User: The target is the plant exosome complex component CSL4.

Target sequence: MAMEVAEEEEGKEVMVTPGEVLGKASNLIPGKGAYVAPHNNTVYASLSGRRTLIPPPSPDSPDQRPTVEVTGHKAHGAVPEPGSIVIARITKVMARMASADIMCVGPKSVREKFTGTIRQQDVRATEIDKVDMHLSFRPGDIVRALVLSLGDARAYYLSTAKNELGVVSADSIAGATMVPISWTEMQCPLTGQIEQRKVAKVGG

Starting minibinder sequence: SEEIRRAHAEIVREVIRPLLYAIKELDPDFTEEDVQRILRAVQKMDLEELLAVLKRAVRELERLDAEQQ

Structure prediction before any mutation:
Amino acid sequence: MAMEVAEEEEGKEVMVTPGEVLGKASNLIPGKGAYVAPHNNTVYASLSGRRTLIPPPSPDSPDQRPTVEVTGHKAHGAVPEPGSIVIARITKVMARMASADIMCVGPKSVREKFTGTIRQQDVRATEIDKVDMHLSFRPGDIVRALVLSLGDARAYYLSTAKNELGVVSADSIAGATMVPISWTEMQCPLTGQIEQRKVAKVGG
Amino acid sequence: SEEIRRAHAEIVREVIRPLLYAIKELDPDFTEEDVQRILRAVQKMDLEELLAVLKRAVRELERLDAEQQ
């Protein structure tokens, strides 16, 4: 009775999406496409794809937990992982965080909607208590950011706390594409007005 | 100046190039030749022109992403 249900589920592709719970780390070793969140000892998928359980290598192994892996299908597109660099559009700015839609993971397209959150403490490496989110980002800005971790399903924590990360494209109040003039300022070429941003400082 | 040249090169390498390849993955009419043509063309652009290309690449990727939804 229970075995028929198990055989039916094993005969189907078990497909998961990023952020889906795969089990507890007490019962599973995270393999390819999976990771452990240390705060809650839970194994999450980091890829969209087929979930597979791999038994321990021998009955004599000191660790008898199976390994869970997620093998991505190429048709599903790229999925952000901790350590990935993404390009994202800021969609909302609040006092302690900004929300963003992830557009690509490095040179790879996405085929699912992924969102990110830049927390106040993740905007820059120093003086984080003095960060003003509304002077760092505006809705519509394009940012280059580092994926820190998976939050909820298909939601990610992002960081711009490196000099090379931050705003790479922003429109002025006048609607023109601004030019960066320092690591904290961009200038409208139409009006000459300067707006503050956490600017991605590339090169020197 | 050398500072401007480094900024230009980094924007091309770290922002424009990834955007172009992401577009290529979604647009069957956008080829490797198109990527390389754009990458050669941007080498001669000043910073304002380069940022205009970046903005157009972002808009095109967003359009293609929306079509996948």

All structures and binding effects here are computed predictions that still need testing in the lab.

What do the binder swaps R6->K and E60->R do?

Model: The pair ranks worse, so the start remains the baseline. In helix 1, R6 rests against target G203, whereas K6 only grazes V202 and G203. Position 60, in helix 3, has no lasting target contact either way. The looser contact may matter, but neither swap is tested alone.

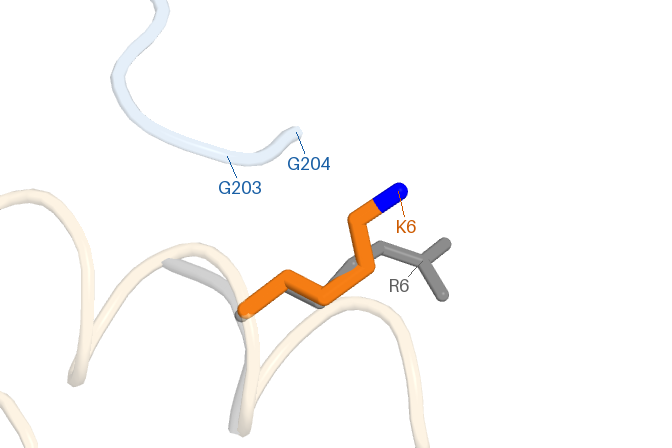
R6->K near target G203 and G204, with the old side chain gray, the new one orange and target residues blue. Each close-up shows one of several predicted models, with close polar atoms joined by dashes; the description keeps to bonds found in a majority of the models.

User: What about L51->F?

Model: It ranks far worse and is dropped. L51, in helix 3, lies against target V179. The variant has no reliably predicted placement, so it is only an inference that the rigid ring fits poorly where leucine sits.

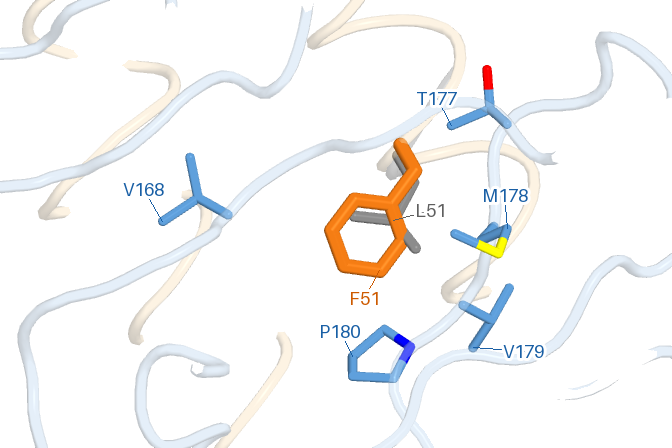
L51->F among target V168, T177, M178, V179 and P180.

User: And E25->A with E48->F?

Model: This step ranks far worse, leaving the baseline unchanged. Binder E25 hydrogen-bonds to target S109, including its backbone, while binder E48 leans on target V179. Alanine cannot make those side-chain bonds, but the variant's pose is uncertain and either swap could be responsible.

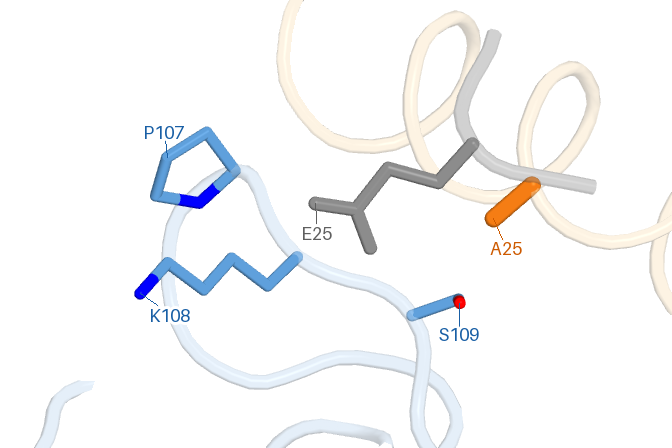
E25->A beside target P107, K108 and S109.

User: How does A7->Q fare?

Model: It ranks better and becomes the baseline. A7, in helix 1, skims target V202 and G203, and Q7 holds no steady contact. Elsewhere, binder E25 gains a salt bridge to target K108, and binder E10 leaves target G203. That bridge also appears in the first step, so the contacts don't clearly explain the gain.

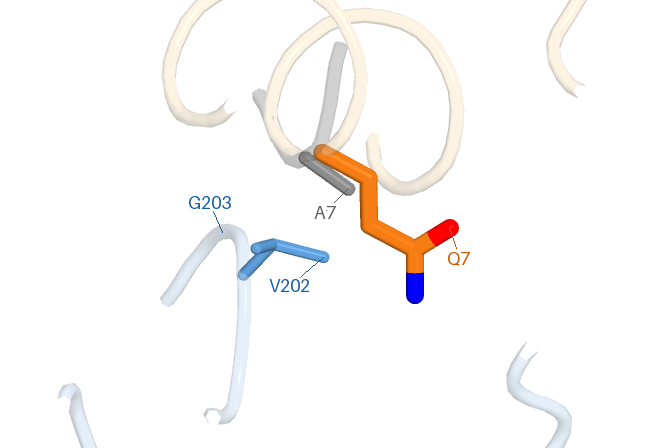
A7->Q near target V202 and G203.

User: What happens with L47->F?

Model: The design ranks far worse, so leucine stays. L47, in helix 3, touches target V179, and F47 reaches P180 as well. The contacts don't account for the drop, but they show that touching more of the target need not help.

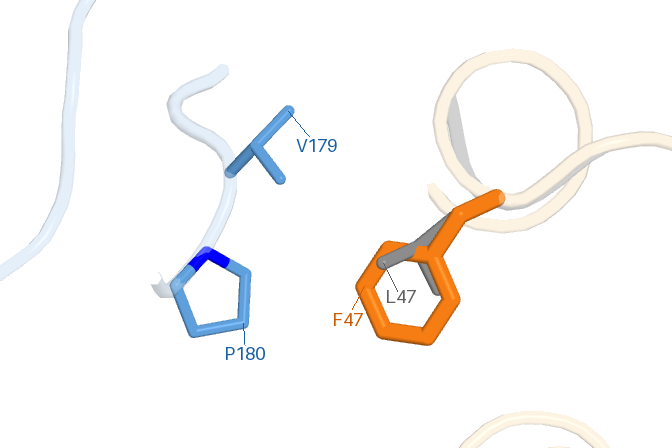
L47->F beside target V179 and P180.

User: And A22->F?

Model: That ranks far worse and is discarded. A22, in helix 1, sits against target S109 and shares a backbone hydrogen bond with target P107. No dependable pose emerges for F22. Backbones this close probably leave little room for a ring.

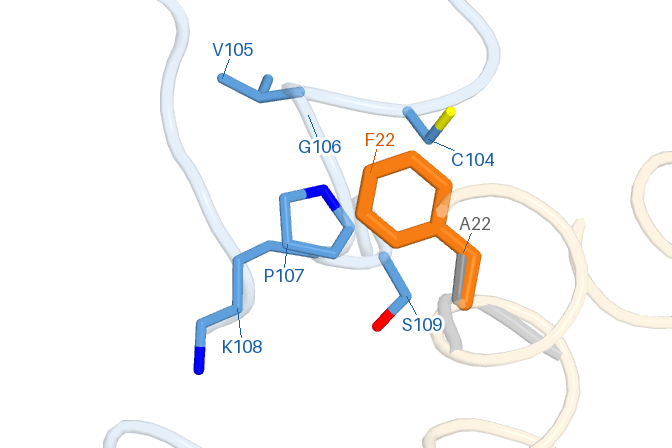
A22->F laid onto the earlier design's pose, with target C104 through S109.

User: What about L54->I with Q68->N?

Model: Together they rank better, and both enter the baseline. Before and after, these helix 3 residues make only glancing contact, 54 with target V168 and S169, and 68 with target R111. Binder I4 now settles on target P180, I181 and S182, while binder E14 and L51 lose their packing against target R144 and V179, respectively. A subtle reseating may help, though neither swap can be credited alone.

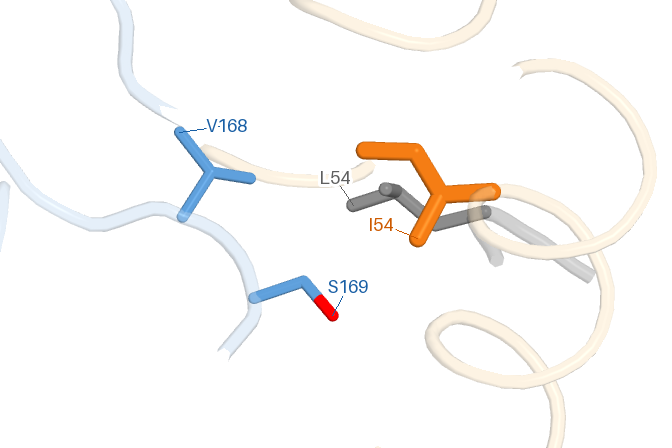
L54->I near target V168 and S169.

User: How do P18->E and E25->Q do?

Model: They rank about the same as the baseline and aren't kept. In helix 1, E18 meets target G106 and P107 just as proline does. Q25 keeps the hydrogen bonds to target S109 and adds contact with S46 but, being neutral, loses the salt bridge to K108. The tie could mean two harmless swaps or opposing effects.

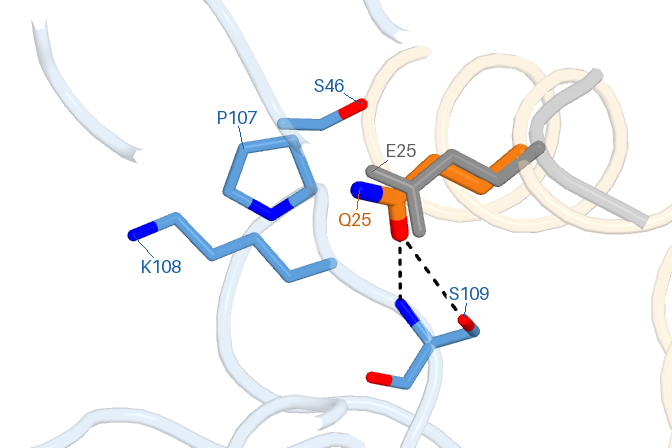
E25->Q with target S46, P107, K108 and S109, the old binder laid onto the new pose.

User: And D65->Y?

Model: The ranking is essentially unchanged, so D65 stays. This helix 3 aspartate only brushes target M103 and V110. Tyrosine hydrogen-bonds to their backbones and lies against S109 and V110. Losses elsewhere may offset that, as binder I11, L61 and Q69 part from target E164, C104 and R111, respectively.

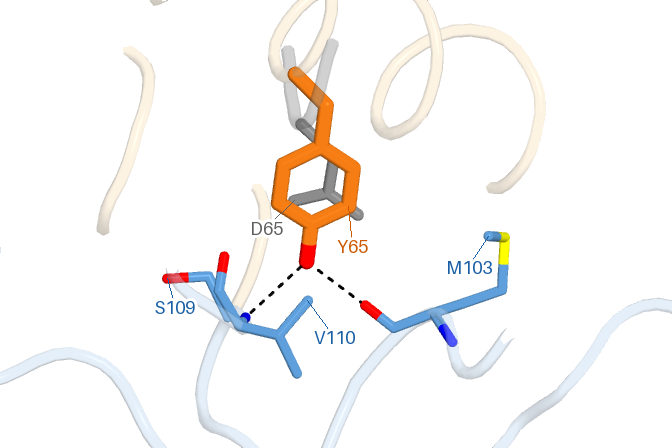
D65->Y beside target M103, S109 and V110.

User: What does L19->W do?

Model: It ranks far worse and is rejected. L19, in helix 1, contacts target I87, and tryptophan extends to M103 and C104 too. However, binder A22 loses its backbone bond to target P107, and binder L26 and V58 come away from target S109 and M103. The large ring plausibly wedges its neighbours off the target.

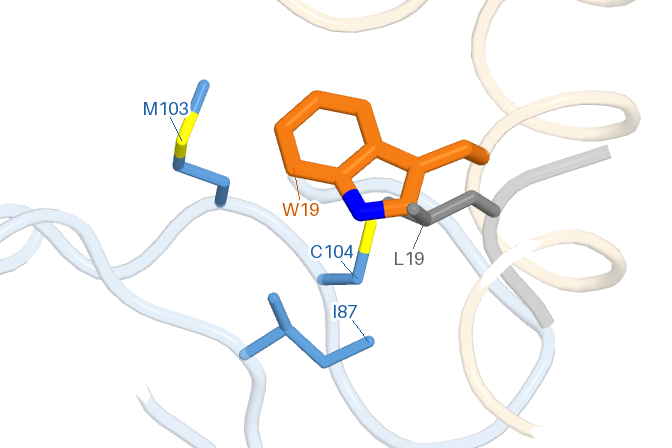
L19->W against target I87, M103 and C104.

User: What about H8->V?

Model: Valine ranks far worse, and the baseline holds. H8, in helix 1, hydrogen-bonds to the backbone of target V168 and A200 and nestles against V168 and P180. Valine retains only the P180 contact. Either the missing bonds or the smaller size could be the cost.

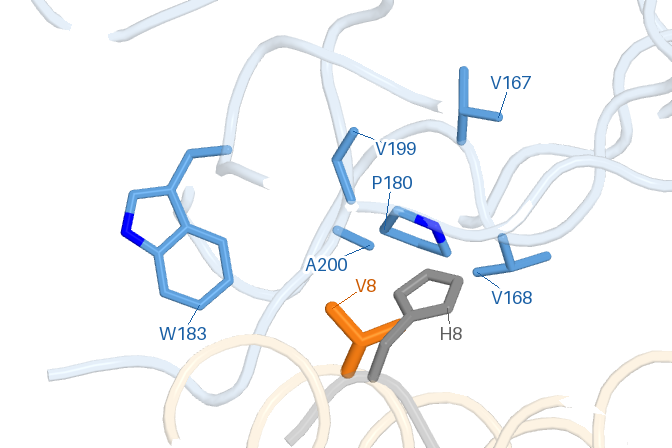
H8->V among target V168, P180, W183 and A200.

User: And H8->F?

Model: Phenylalanine ranks about level with histidine, which stays. It also lacks the hydrogen bonds, but it fills a hydrophobic pocket of target V168, P180, W183, M186 and V199. Set beside valine, this suggests that broad ring packing can stand in for those bonds.

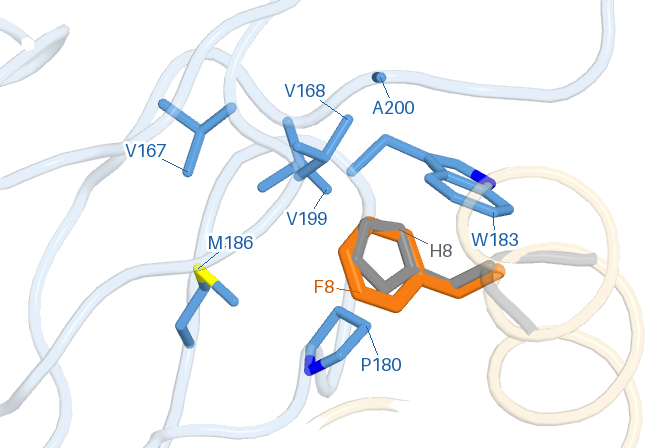
H8->F among target V168, P180, W183, M186 and V199.

User: How does E25->Q fare alone?

Model: It ranks far worse and isn't adopted. Q25 still bonds to target S109 and adds a bond to the backbone of target H76, but loses both packing and the salt bridge with K108. The binder shifts, taking its I4 off target P180, I181 and S182. Since the same swap ties when paired with P18->E, E18 appears to compensate, perhaps by keeping negative charge near this target loop.

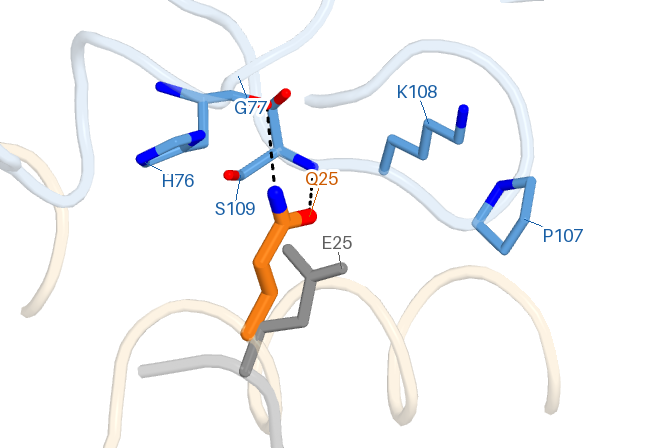
E25->Q with target H76, G77, P107, K108 and S109.

User: What happens with R5->G?

Model: This ranks far worse, so arginine remains. R5 makes only faint contact with target V179 and P180, and glycine makes none that lasts. Again the binder moves and its I4 loses target P180, I181 and S182. Glycine's flexibility may loosen the start of helix 1.

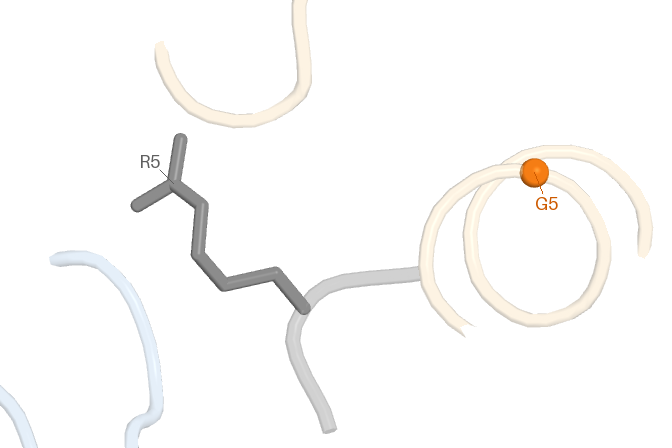
R5->G, with the old binder laid onto the new pose and no target residue close enough to draw.

User: And E62->Y with N68->Y?

Model: The combination ranks far worse and is set aside. In helix 3, E62 forms a salt bridge with target R89 and touches M103, while binder N68 hardly reaches target R111. The variant cannot be placed with confidence. Losing the charge pair is a plausible cause, but the swaps aren't separated.

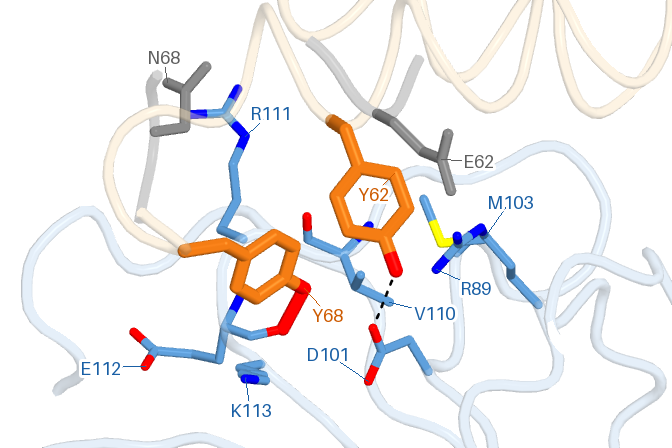
E62->Y and N68->Y with target R89, M103, R111 and their neighbours.

User: What about P18->D?

Model: Aspartate ranks better and joins the baseline. Like proline, it lies against target G106 and P107. Binder L19 trades target I87 for M103, and binder A22 gains target C104. Removing a mid-helix proline may ease the fit, or an acid may suit the loop carrying target K108. Both ideas agree with the apparent compensation by E18.

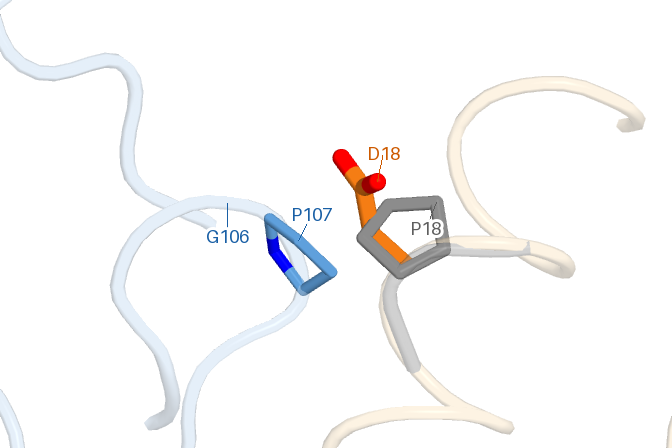
P18->D beside target G106 and P107.

User: How does L19->I do?

Model: It ranks about the same, and leucine is retained. L19 presses on target M103, whereas isoleucine just skims I87 and C104. Binder A22 and I54 also lose contact with target C104 and V168. The position seems to tolerate a similarly sized side chain far more readily than tryptophan.

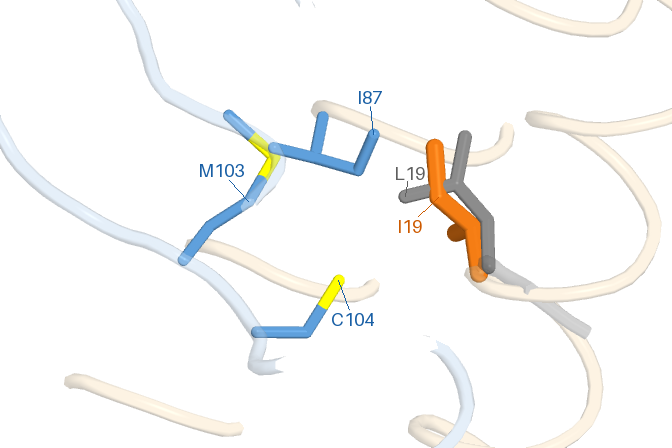
L19->I near target I87, M103 and C104.

User: And L61->E with E62->V?

Model: These rank worse, and neither is kept. In helix 3, L61 covers target M103 and C104, but E61 holds only M103. V62 loses the salt bridge to target R89 and scarcely meets R89 or M103. Placing a charge on a nonpolar patch and removing one beside arginine could each contribute.

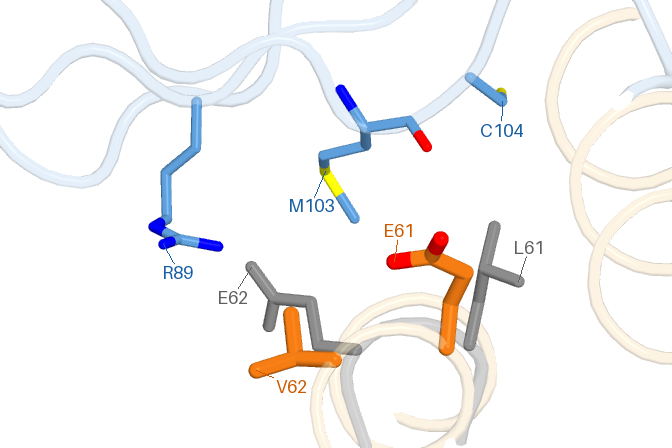
L61->E and E62->V with target R89, M103 and C104.

User: Which design ranks best overall?

Model: The one carrying A7->Q, P18->D, L54->I and Q68->N. It ranks far better than the start, and its interface is predicted with confidence.

Final sequence: SEEIRRQHAEIVREVIRDLLYAIKELDPDFTEEDVQRILRAVQKMDLEELLAVIKRAVRELERLDAENQ

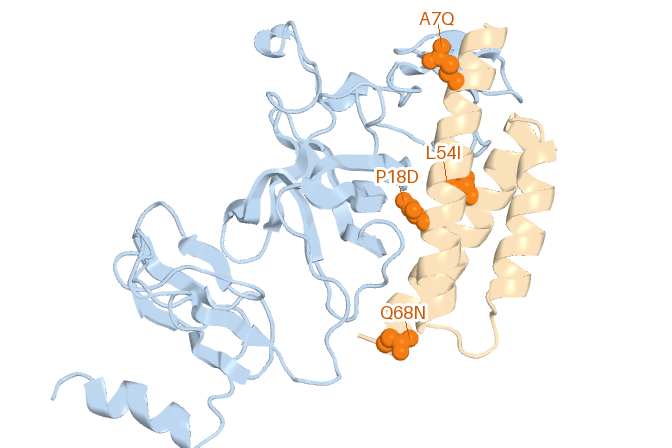
The final complex, with the target pale blue, the binder pale orange and side chains that differ from the start as orange spheres.

User: What does this target want from a binder?

Model: The predictions favor hydrophobic contacts from helices 1 and 3, flanked by matched charges. In helix 1, I4 covers target P180 through W183, I11 reaches target A200 through V202, and V15 meets target I87 and V168. Position 8 suits a ring, either histidine or phenylalanine. Along the target's G106 to S109 loop, the favored binder residues are D18, a small A22 that allows the backbone bond, and E25, which bonds to target S109.

In helix 3, aliphatic L47 and L51 lie near target V179 and T177, and V58 and L61 gather around target M103. Binder E14, K55 and E62 pair with target R144, D171 and R89, though no step isolates those bridges.

The predictions disfavor bulky aromatics at binder positions 19, 22, 47 and 51, valine at 8 and glycine at 5. They also argue against neutralizing E25 without a compensating swap and, less certainly, against replacing L61 or E62.